# A minibinder at the surface of a VapC family toxin

The starting design is an 83-residue minibinder that rests two helices against its target, a VapC family toxin from a type II toxin-antitoxin system of Actinomycetota. All structures and binding outcomes here come from computational prediction, not experiment.

Target sequence: MRLLVDTQVLIWEVLDPARLSPAASAAIDREIEDQEPLGVSAFSLVEIAYAVEKASNPMTSLDRDRILLLLRDAEAPFEVLPVDMAVAAQVGRVPRSANADPGDRIIVATVEVHGLGLISADRKIPGMTKQEVIW

Starting design: EVRIQLNPAFLFVIGDPRISPRHREIIEELASLLDQPIAVSEISDEQVRELLEVLRALARDEPYPIPRRVFETKIAKLEARLA

Here is the predicted structure of the unmutated complex.
């Protein structure tokens, strides 16, 4: 495992891969070709649950199920990483951005604990960590 | 020991609407066997050939890279079982 995808990149890779940048798409393809699992935070599953419940432009239950069933499949190129004690303790060392989402700090803490690069389109994240951020 | 998960719910959700009546029948007949990871050696040669028929059709028609890769990985495990 060398890279983690954030929640939005996970959603786009499964449901709308044309939305990925060329660099993000190439990085994902390289990991799959090299048989390296893509990391996904367990917090991304929480964010998907909330995306179904949104008042404006909710994710459909079918699209949620497509993502969740794929993540549970043993042949899928994903590995779900827990928000364990090491990750939770690391969150406090992650700088807050001006529009810091608690989810952003959890994702950054996860890549720092596991020594991973991050695939993310969020322009705030590169300033929050020394880990490589791909977009 | 090579293990495989065929996950009938995944095949129906990802493969919909492309699952033919014949392919649905194959998945449904094997559904109780396939929900959990099992050793590929526990699957009969006839069942492997039926599953390959379904998975090859799904992989051929799948536009998205990651679901297509999942089908291809399952195909590779079943093909190696028959070799």
């Amino acid at each position: 495992m060398r890279l983690l995808v954030d929640t939005q990149v996970l959603i786009w890779e499964v449901l709308d891969p044309a939305r990925l940048s060329p660099a993000a798409s190439a990085a994902i393809d390289r990991e799959i070709e090299d048989q390296e699992p893509l990391g996904v935070s367990a917090f991304s599953l929480v964010e998907i649950a909330y995306a179904v419940e949104k008042a404006s432009n909710p994710m459909t239950s079918l699209d949620r199920d497509r993502i969740l069933l794929l993540l549970r499949d043993a042949e899928a190129p994903f590995e779900v990483l827990p928000v364990d004690m090491a990750v939770a303790a690391q969150v406090g060392r992650v700088p807050r951005s001006a529009n810091a989402d608690p989810g952003d700090r959890i994702i950054v803490a996860t890549v720092e604990v596991h020594g991973l690069g991050l695939i993310s389109a969020d322009r705030k994240i590169p300033g929050m960590t020394k880990q490589e951020v791909i977009w | 020991e090579v293990r495989i998960q065929l996950n009938p719910a995944f095949l129906f959700v990802i493969g919909d609407p492309r699952i033919s009546p014949r392919h649905r029948e194959i998945i449904e007949e094997l559904a109780s066997l396939l929900d959990q990871p099992i050793a590929v050696s526990e699957i009969s040669d006839e069942q492997v050939r039926e599953l390959l028929e379904v998975l090859r059709a799904l992989a051929r028609d799948e536009p998205y890279p990651i679901p297509r890769r999942v089908f291809e990985t399952k195909i590779a495990k079943l093909e190696a079982r028959l070799a």

The binder's helix 1 lays Ala9, Phe10, Val13 and Ile14 along the target helix bearing Arg66, Leu69 and Leu70. Its helix 4 sets Ile66 in a largely hydrophobic pocket and runs past the target's acidic loop, Asp73 to Pro77, which the binder's Gln5 also reaches. Every substitution is made in the binder, and each mutant is compared with the working design, the most favorable one up to that point.

## Along helix 4

Should I66L be made, recognition of the target is predicted to stay about the same. Isoleucine touches the target's Glu13, Ile32, Leu70, Pro77 and Phe78; leucine keeps only Pro77 and Phe78, and helix 1 loses some contact too. Retaining a similar hydrocarbon may be enough, but the working design keeps Ile66.

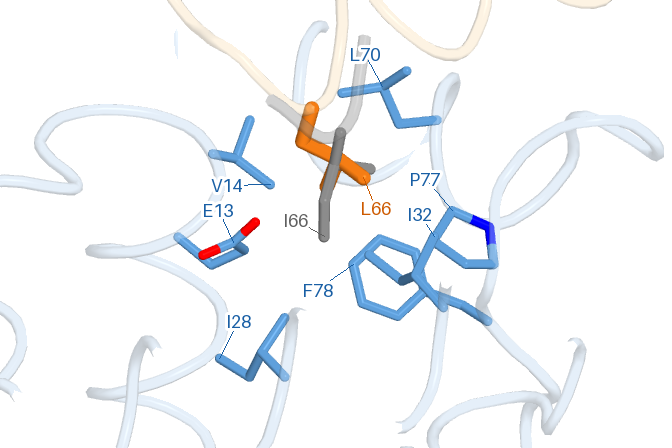
I66L, with the old side chain in gray, the new one in orange and target residues, including Ile32, Pro77 and Phe78, in blue. Each close-up shows one of several predicted models, with close polar atoms joined by dashes; the discussion ignores those that don't recur across predictions.

Here is how the T73R mutant fares: its predicted binding is about the same. Threonine leans on the target's Glu75, and arginine adds a hydrogen bond to that residue's backbone. However, the binder's Lys74 loses its salt bridge to Glu75, so gain and loss may cancel. Thr73 stays.

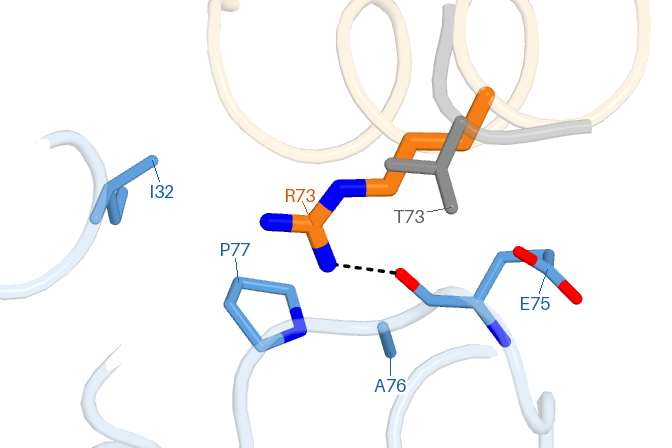
T73R beside the target's Glu75, Ala76 and Pro77.

## The face of helix 1

For V13W, the predicted binding outlook is neutral. Tryptophan keeps valine's contacts with the target's Arg66 and Leu69 and extends to Leu62, while the binder's Ile14 slips off Arg66. The extra bulk seems to be tolerated without paying off, and it is not kept.

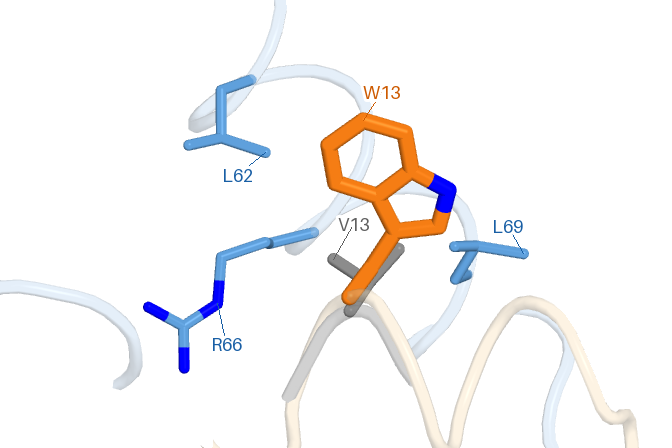
V13W with the target's Leu62, Arg66 and Leu69.

With I14F, recognition of the target is expected to improve. Isoleucine meets only the target's Arg66, whereas the phenyl ring spans Arg66 and Leu70, plausibly covering more nonpolar surface. The binder's Phe10 also gains target Asp73, and its Val13 gains target Leu62 and a backbone hydrogen bond to Arg66. Phe14 joins the working design.

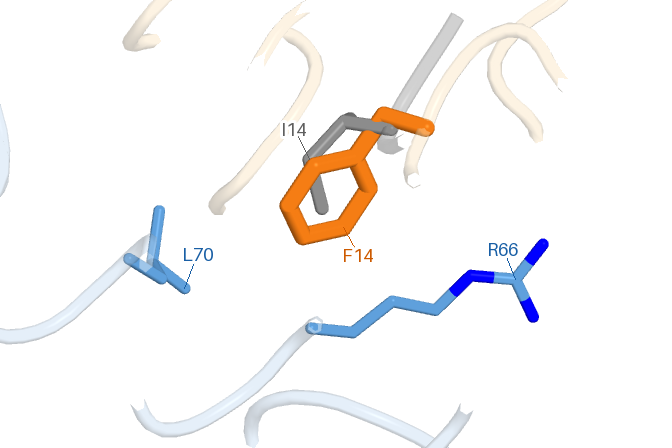
I14F with the target's Arg66 and Leu70.

## The loop before helix 1

The story for Q5D is that it binds better in the prediction. Like glutamine, aspartate touches the target's Ala74 and hydrogen-bonds to its backbone, while its own backbone bonds to Glu75. It adds contact with target Asp73, and the binder's Lys77 settles against Glu75. Placing an acid beside Asp73 and Glu75 looks unfavorable, so the short side chain's fit may outweigh the repulsion. Asp5 is carried forward.

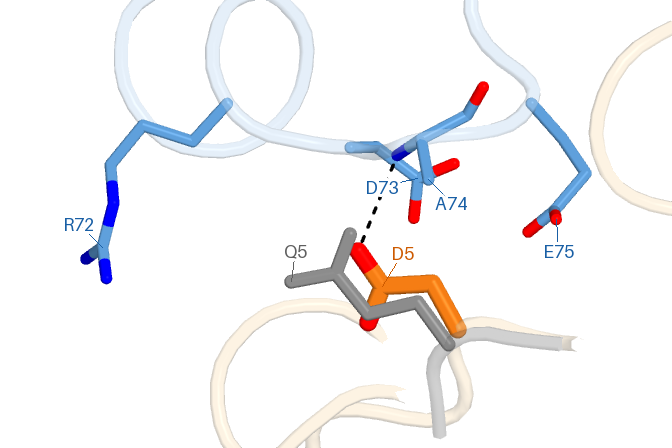
Q5D at the target loop of Asp73, Ala74 and Glu75.

The computed binding outlook for D5K is strongly negative. Lysine might seem a natural partner for an acidic loop, yet it only grazes the target's Arg72, Asp73 and Glu75, and aspartate's hydrogen bonds disappear. Bonding to the loop's backbone apparently matters more here than complementary charge. Asp5 remains.

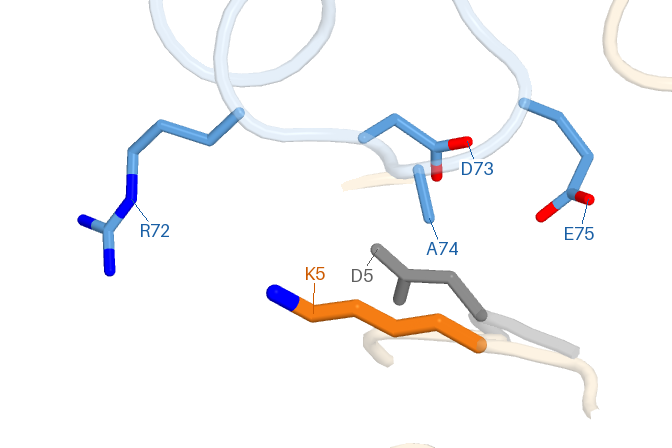
D5K near the target's Arg72, Asp73 and Glu75.

## Across both helices and their flanking loops

Should D5Q, F14A and I66M be made together, predicted recognition deteriorates sharply. Gln5 keeps the loop hydrogen bonds but leaves target Asp73, Ala14 has no steady partner, and Met66 misses target Ile32. The binder's Ala9 and Phe10 also come off the target's leucines as its Phe12 moves in. Helix 1 seems to shift, though no single substitution can be blamed. None is kept.

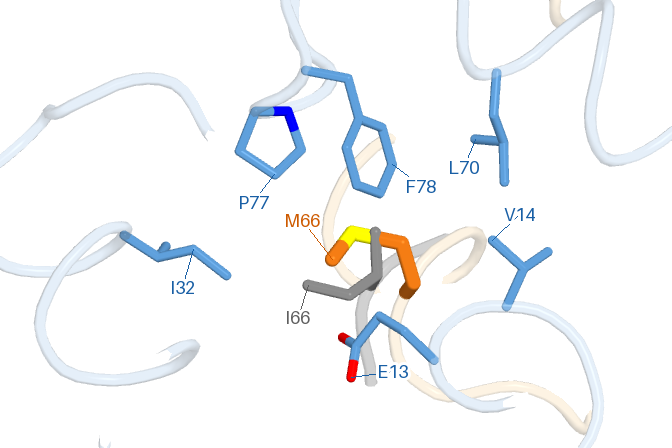
I66M among the target's Glu13, Ile32, Pro77 and Phe78.

As for the mutant combining D16E, Y64V and T73I, it is modelled to bind better. In the loop after helix 1, Glu16 preserves aspartate's backbone hydrogen bond to target Arg66. In the loop before helix 4, Val64 touches target Val14 and Pro17, where tyrosine touched Leu15 and Pro17. Ile73 lies against target Glu75, as threonine did. These modest changes neither explain the gain nor single out its source. All three enter the working design.

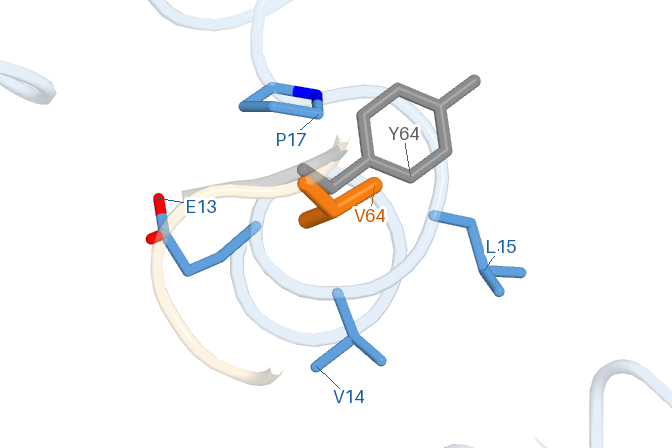
Y64V beside the target's Val14, Leu15 and Pro17.

## Helix 1 and the pocket under helix 4

For F10I, the predicted binding outlook is negative. Isoleucine in this helix 1 position meets the same target residues as phenylalanine: Leu69, Leu70 and Asp73. Small shifts elsewhere go both ways, so the contacts give no clear cause; perhaps a flat ring covers the leucines more fully. Phe10 stays.

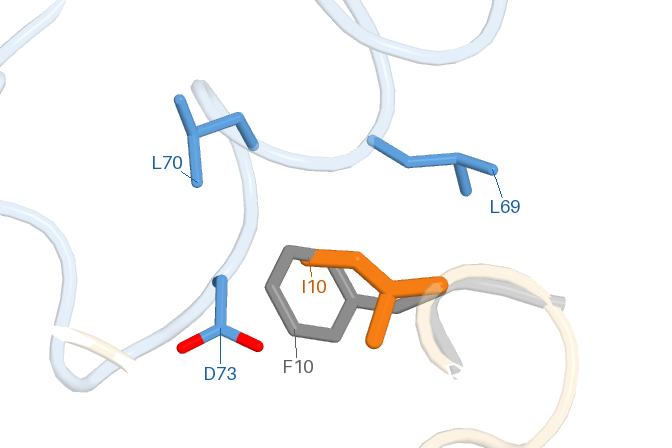
F10I with the target's Leu69, Leu70 and Asp73.

If I66K is introduced, recognition is expected to weaken. Lysine forms salt bridges with the target's Glu13 and Asp29 and still touches Ile32, but it abandons Pro77 and Phe78, and the binder's Val64 leaves target Val14. The ion pairs probably cannot repay the lost hydrophobic contact, so Ile66 is retained.

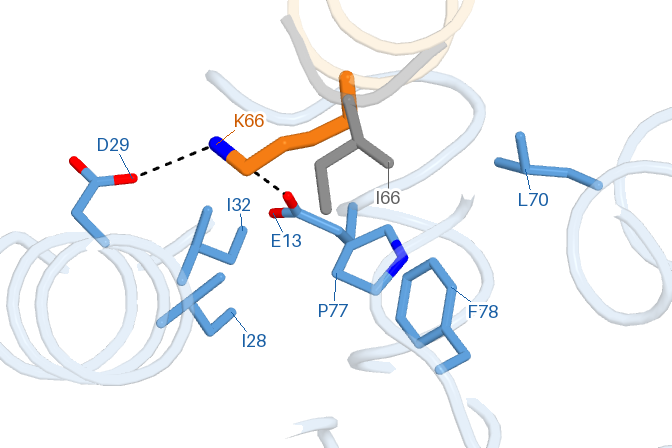
I66K among the target's Glu13, Asp29, Ile32, Pro77 and Phe78.

Here is the result for F14V with I66L and K77Y: predicted binding is worse. Val14 merely brushes the target's Arg66 and Leu70, which the ring covered. Leu66 trades target Ile32 for Leu70, and Tyr77, on helix 4, touches target Glu75 without lysine's salt bridge. Since I66L alone was neutral in an earlier background, suspicion falls on the other two, without proof. The working design is unchanged.

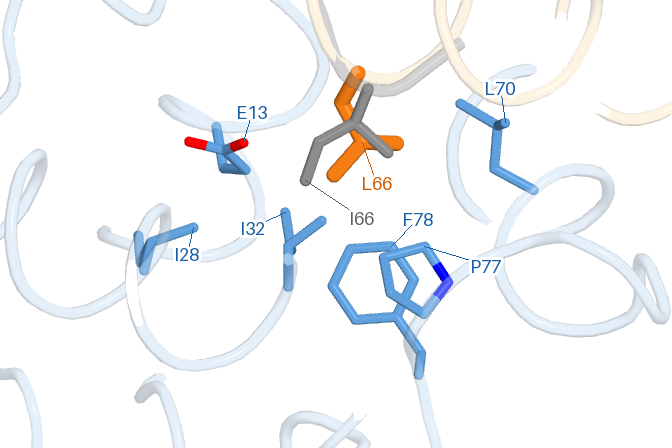
I66L with the target's Ile32, Leu70, Pro77 and Phe78.

## Around the target's acidic loop

For R3H, D5N and I73Y together, the computed binding outlook is strongly negative. Near the binder's N-terminus, Arg3 only skims target Glu75, and histidine finds no lasting contact. Asn5, though nearly aspartate's shape, loses the hydrogen bonds to target Ala74 and Glu75. Tyr73 stays against Glu75, but the binder's Lys74 no longer rests on it. The loosened hold at position 5 is a plausible cause, though it is not isolated, and the mutant is set aside.

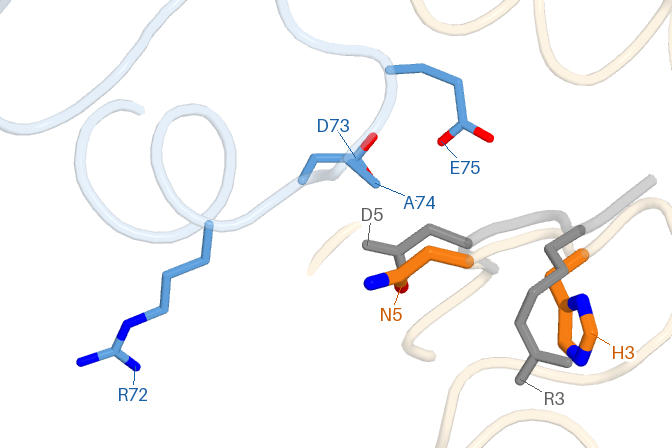
D5N and R3H near the target's Asp73, Ala74 and Glu75.

Should R3F be made alone, predicted recognition continues essentially unaltered. Phenylalanine, like arginine, hardly reaches the target's Glu75, suggesting that this position lies too far out for its chemistry to matter much. Arg3 stays.

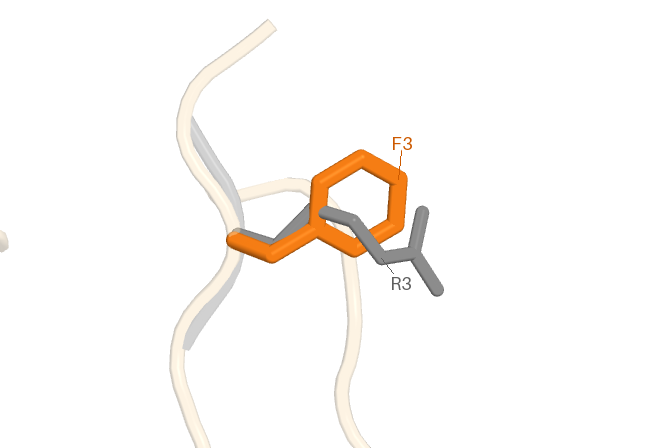
R3F, with no target residue close enough to be drawn.

## The interface from end to end

The verdict on V13K with F14E and I73H is that predicted binding is far worse. No reliable bound arrangement emerges, so new contacts cannot be read. Charges replace the helix 1 side chains that covered the target's Leu62, Arg66, Leu69 and Leu70. Burying them would be costly, although His73, replacing the isoleucine beside target Glu75, may contribute too. Nothing is carried forward.

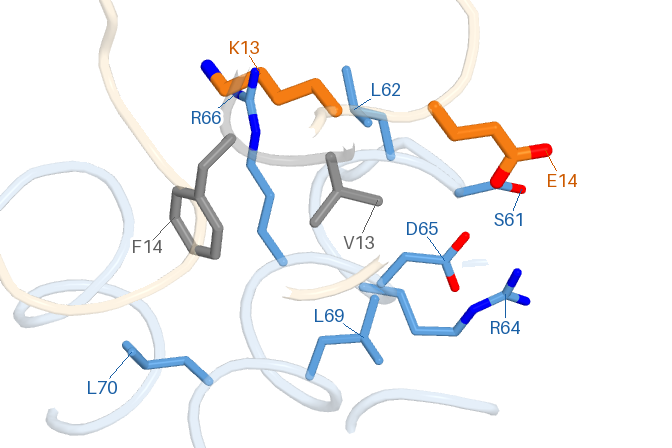
V13K and F14E laid onto the earlier design's pose, near the target's Leu62, Arg66, Leu69 and Leu70.

For D5V, I66W and K77W combined, the predicted binding outlook is very poor. Again the binder cannot be placed with confidence. Valine lacks a side chain able to hydrogen-bond to target Ala74, Trp66 may overfill the pocket by target Pro77 and Phe78, and Trp77 cannot form a salt bridge with target Glu75. Any of these could matter, and none is adopted.

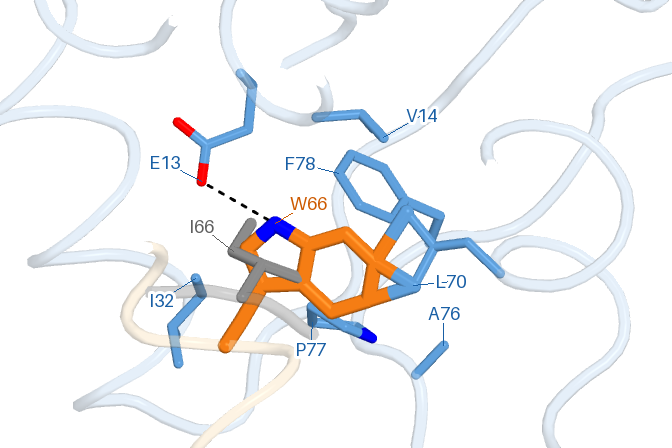
I66W with the target's Ile32, Leu70, Pro77 and Phe78.

When F10Y, E16R and I73V are made together, recognition is expected to fall steeply. Tyr10 gains a hydrogen bond to target Asp73 but gives up Leu70. Arg16 loses the backbone bond to target Arg66, perhaps through repulsion between the arginines, while Val73 still touches target Glu75. The individual effects cannot be separated, and the working design stands.

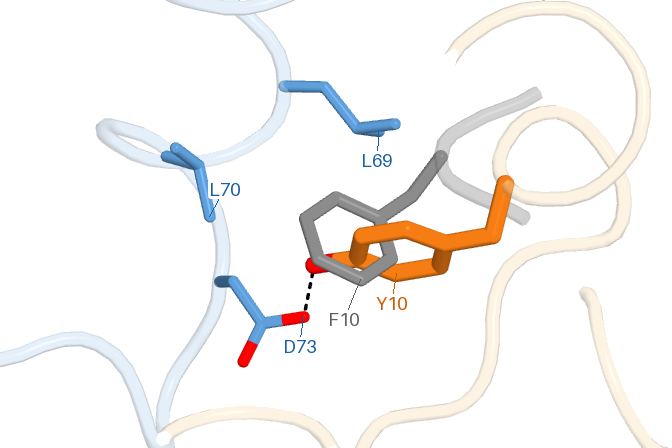
F10Y with the target's Leu69, Leu70 and Asp73.

Here is how D5Q with V64H and I66S turns out: it is modelled to bind far worse. Gln5 holds target Ala74 but loses Asp73 and the backbone bond to Glu75. His64 leaves target Val14 and Pro17 to hydrogen-bond with the Leu15 backbone. Ser66 bonds to target Glu13 but cannot reach Ile32, Pro77 or Phe78. The new polar contacts seem poor compensation, though the blame cannot be apportioned, and the mutant is dropped.

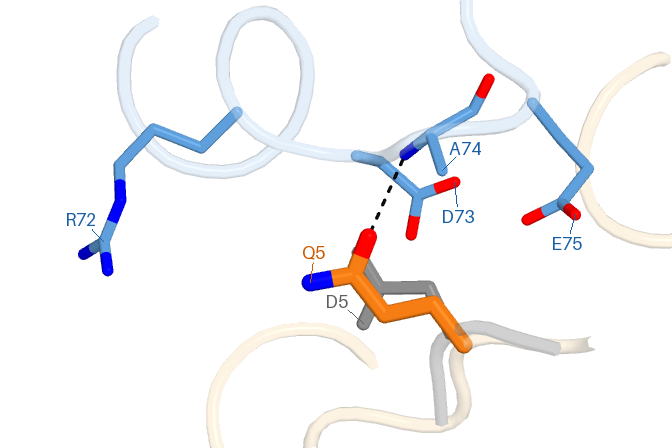
D5Q beside the target's Asp73, Ala74 and Glu75.

## The complete interface

The best design overall carries Q5D, I14F, D16E, Y64V and T73I. It is predicted to bind far better than the starting design, with a confidently modelled interface.

Final design: EVRIDLNPAFLFVFGEPRISPRHREIIEELASLLDQPIAVSEISDEQVRELLEVLRALARDEPVPIPRRVFEIKIAKLEARLA

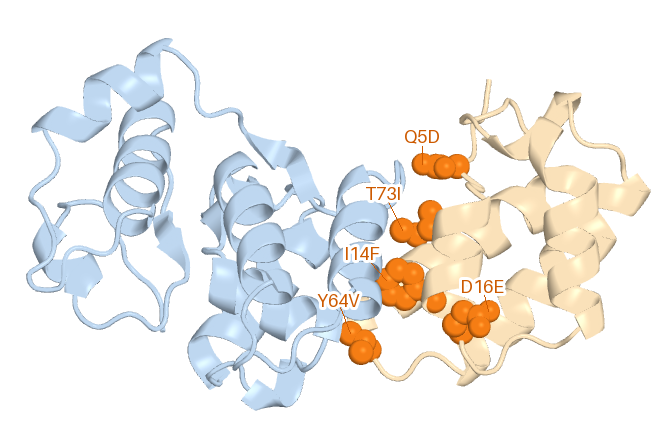
The final complex, with the target in pale blue, the binder in pale orange and side chains that differ from the start as orange spheres.

Along the target's Leu62, Arg66, Leu69 and Leu70, the predictions favor a nonpolar binder face: phenylalanine at 10 and 14, supported by Ala9 and Val13. In the pocket formed by target Ile32, Pro77 and Phe78, they favor a medium-sized hydrocarbon at binder position 66, isoleucine or possibly leucine.

At the target's acidic loop, they favor aspartate at binder position 5, bonded to the backbone despite the like charges nearby. The binder's Lys74 and Lys77 supply salt bridges to that loop, and its Val70 adds nonpolar contact. Glu16, Val64 and Ile73 are supported only as a set, while position 3 appears to matter little.

The predictions argue against lysine at binder positions 5 and 66 and isoleucine at 10. Less directly, since the evidence comes from combined substitutions, they discourage shrinking Phe14, putting charges at 13 and 14, and making position 66 very bulky or small and polar. On this surface, an added hydrogen bond or salt bridge is not expected to help when it costs hydrophobic contact.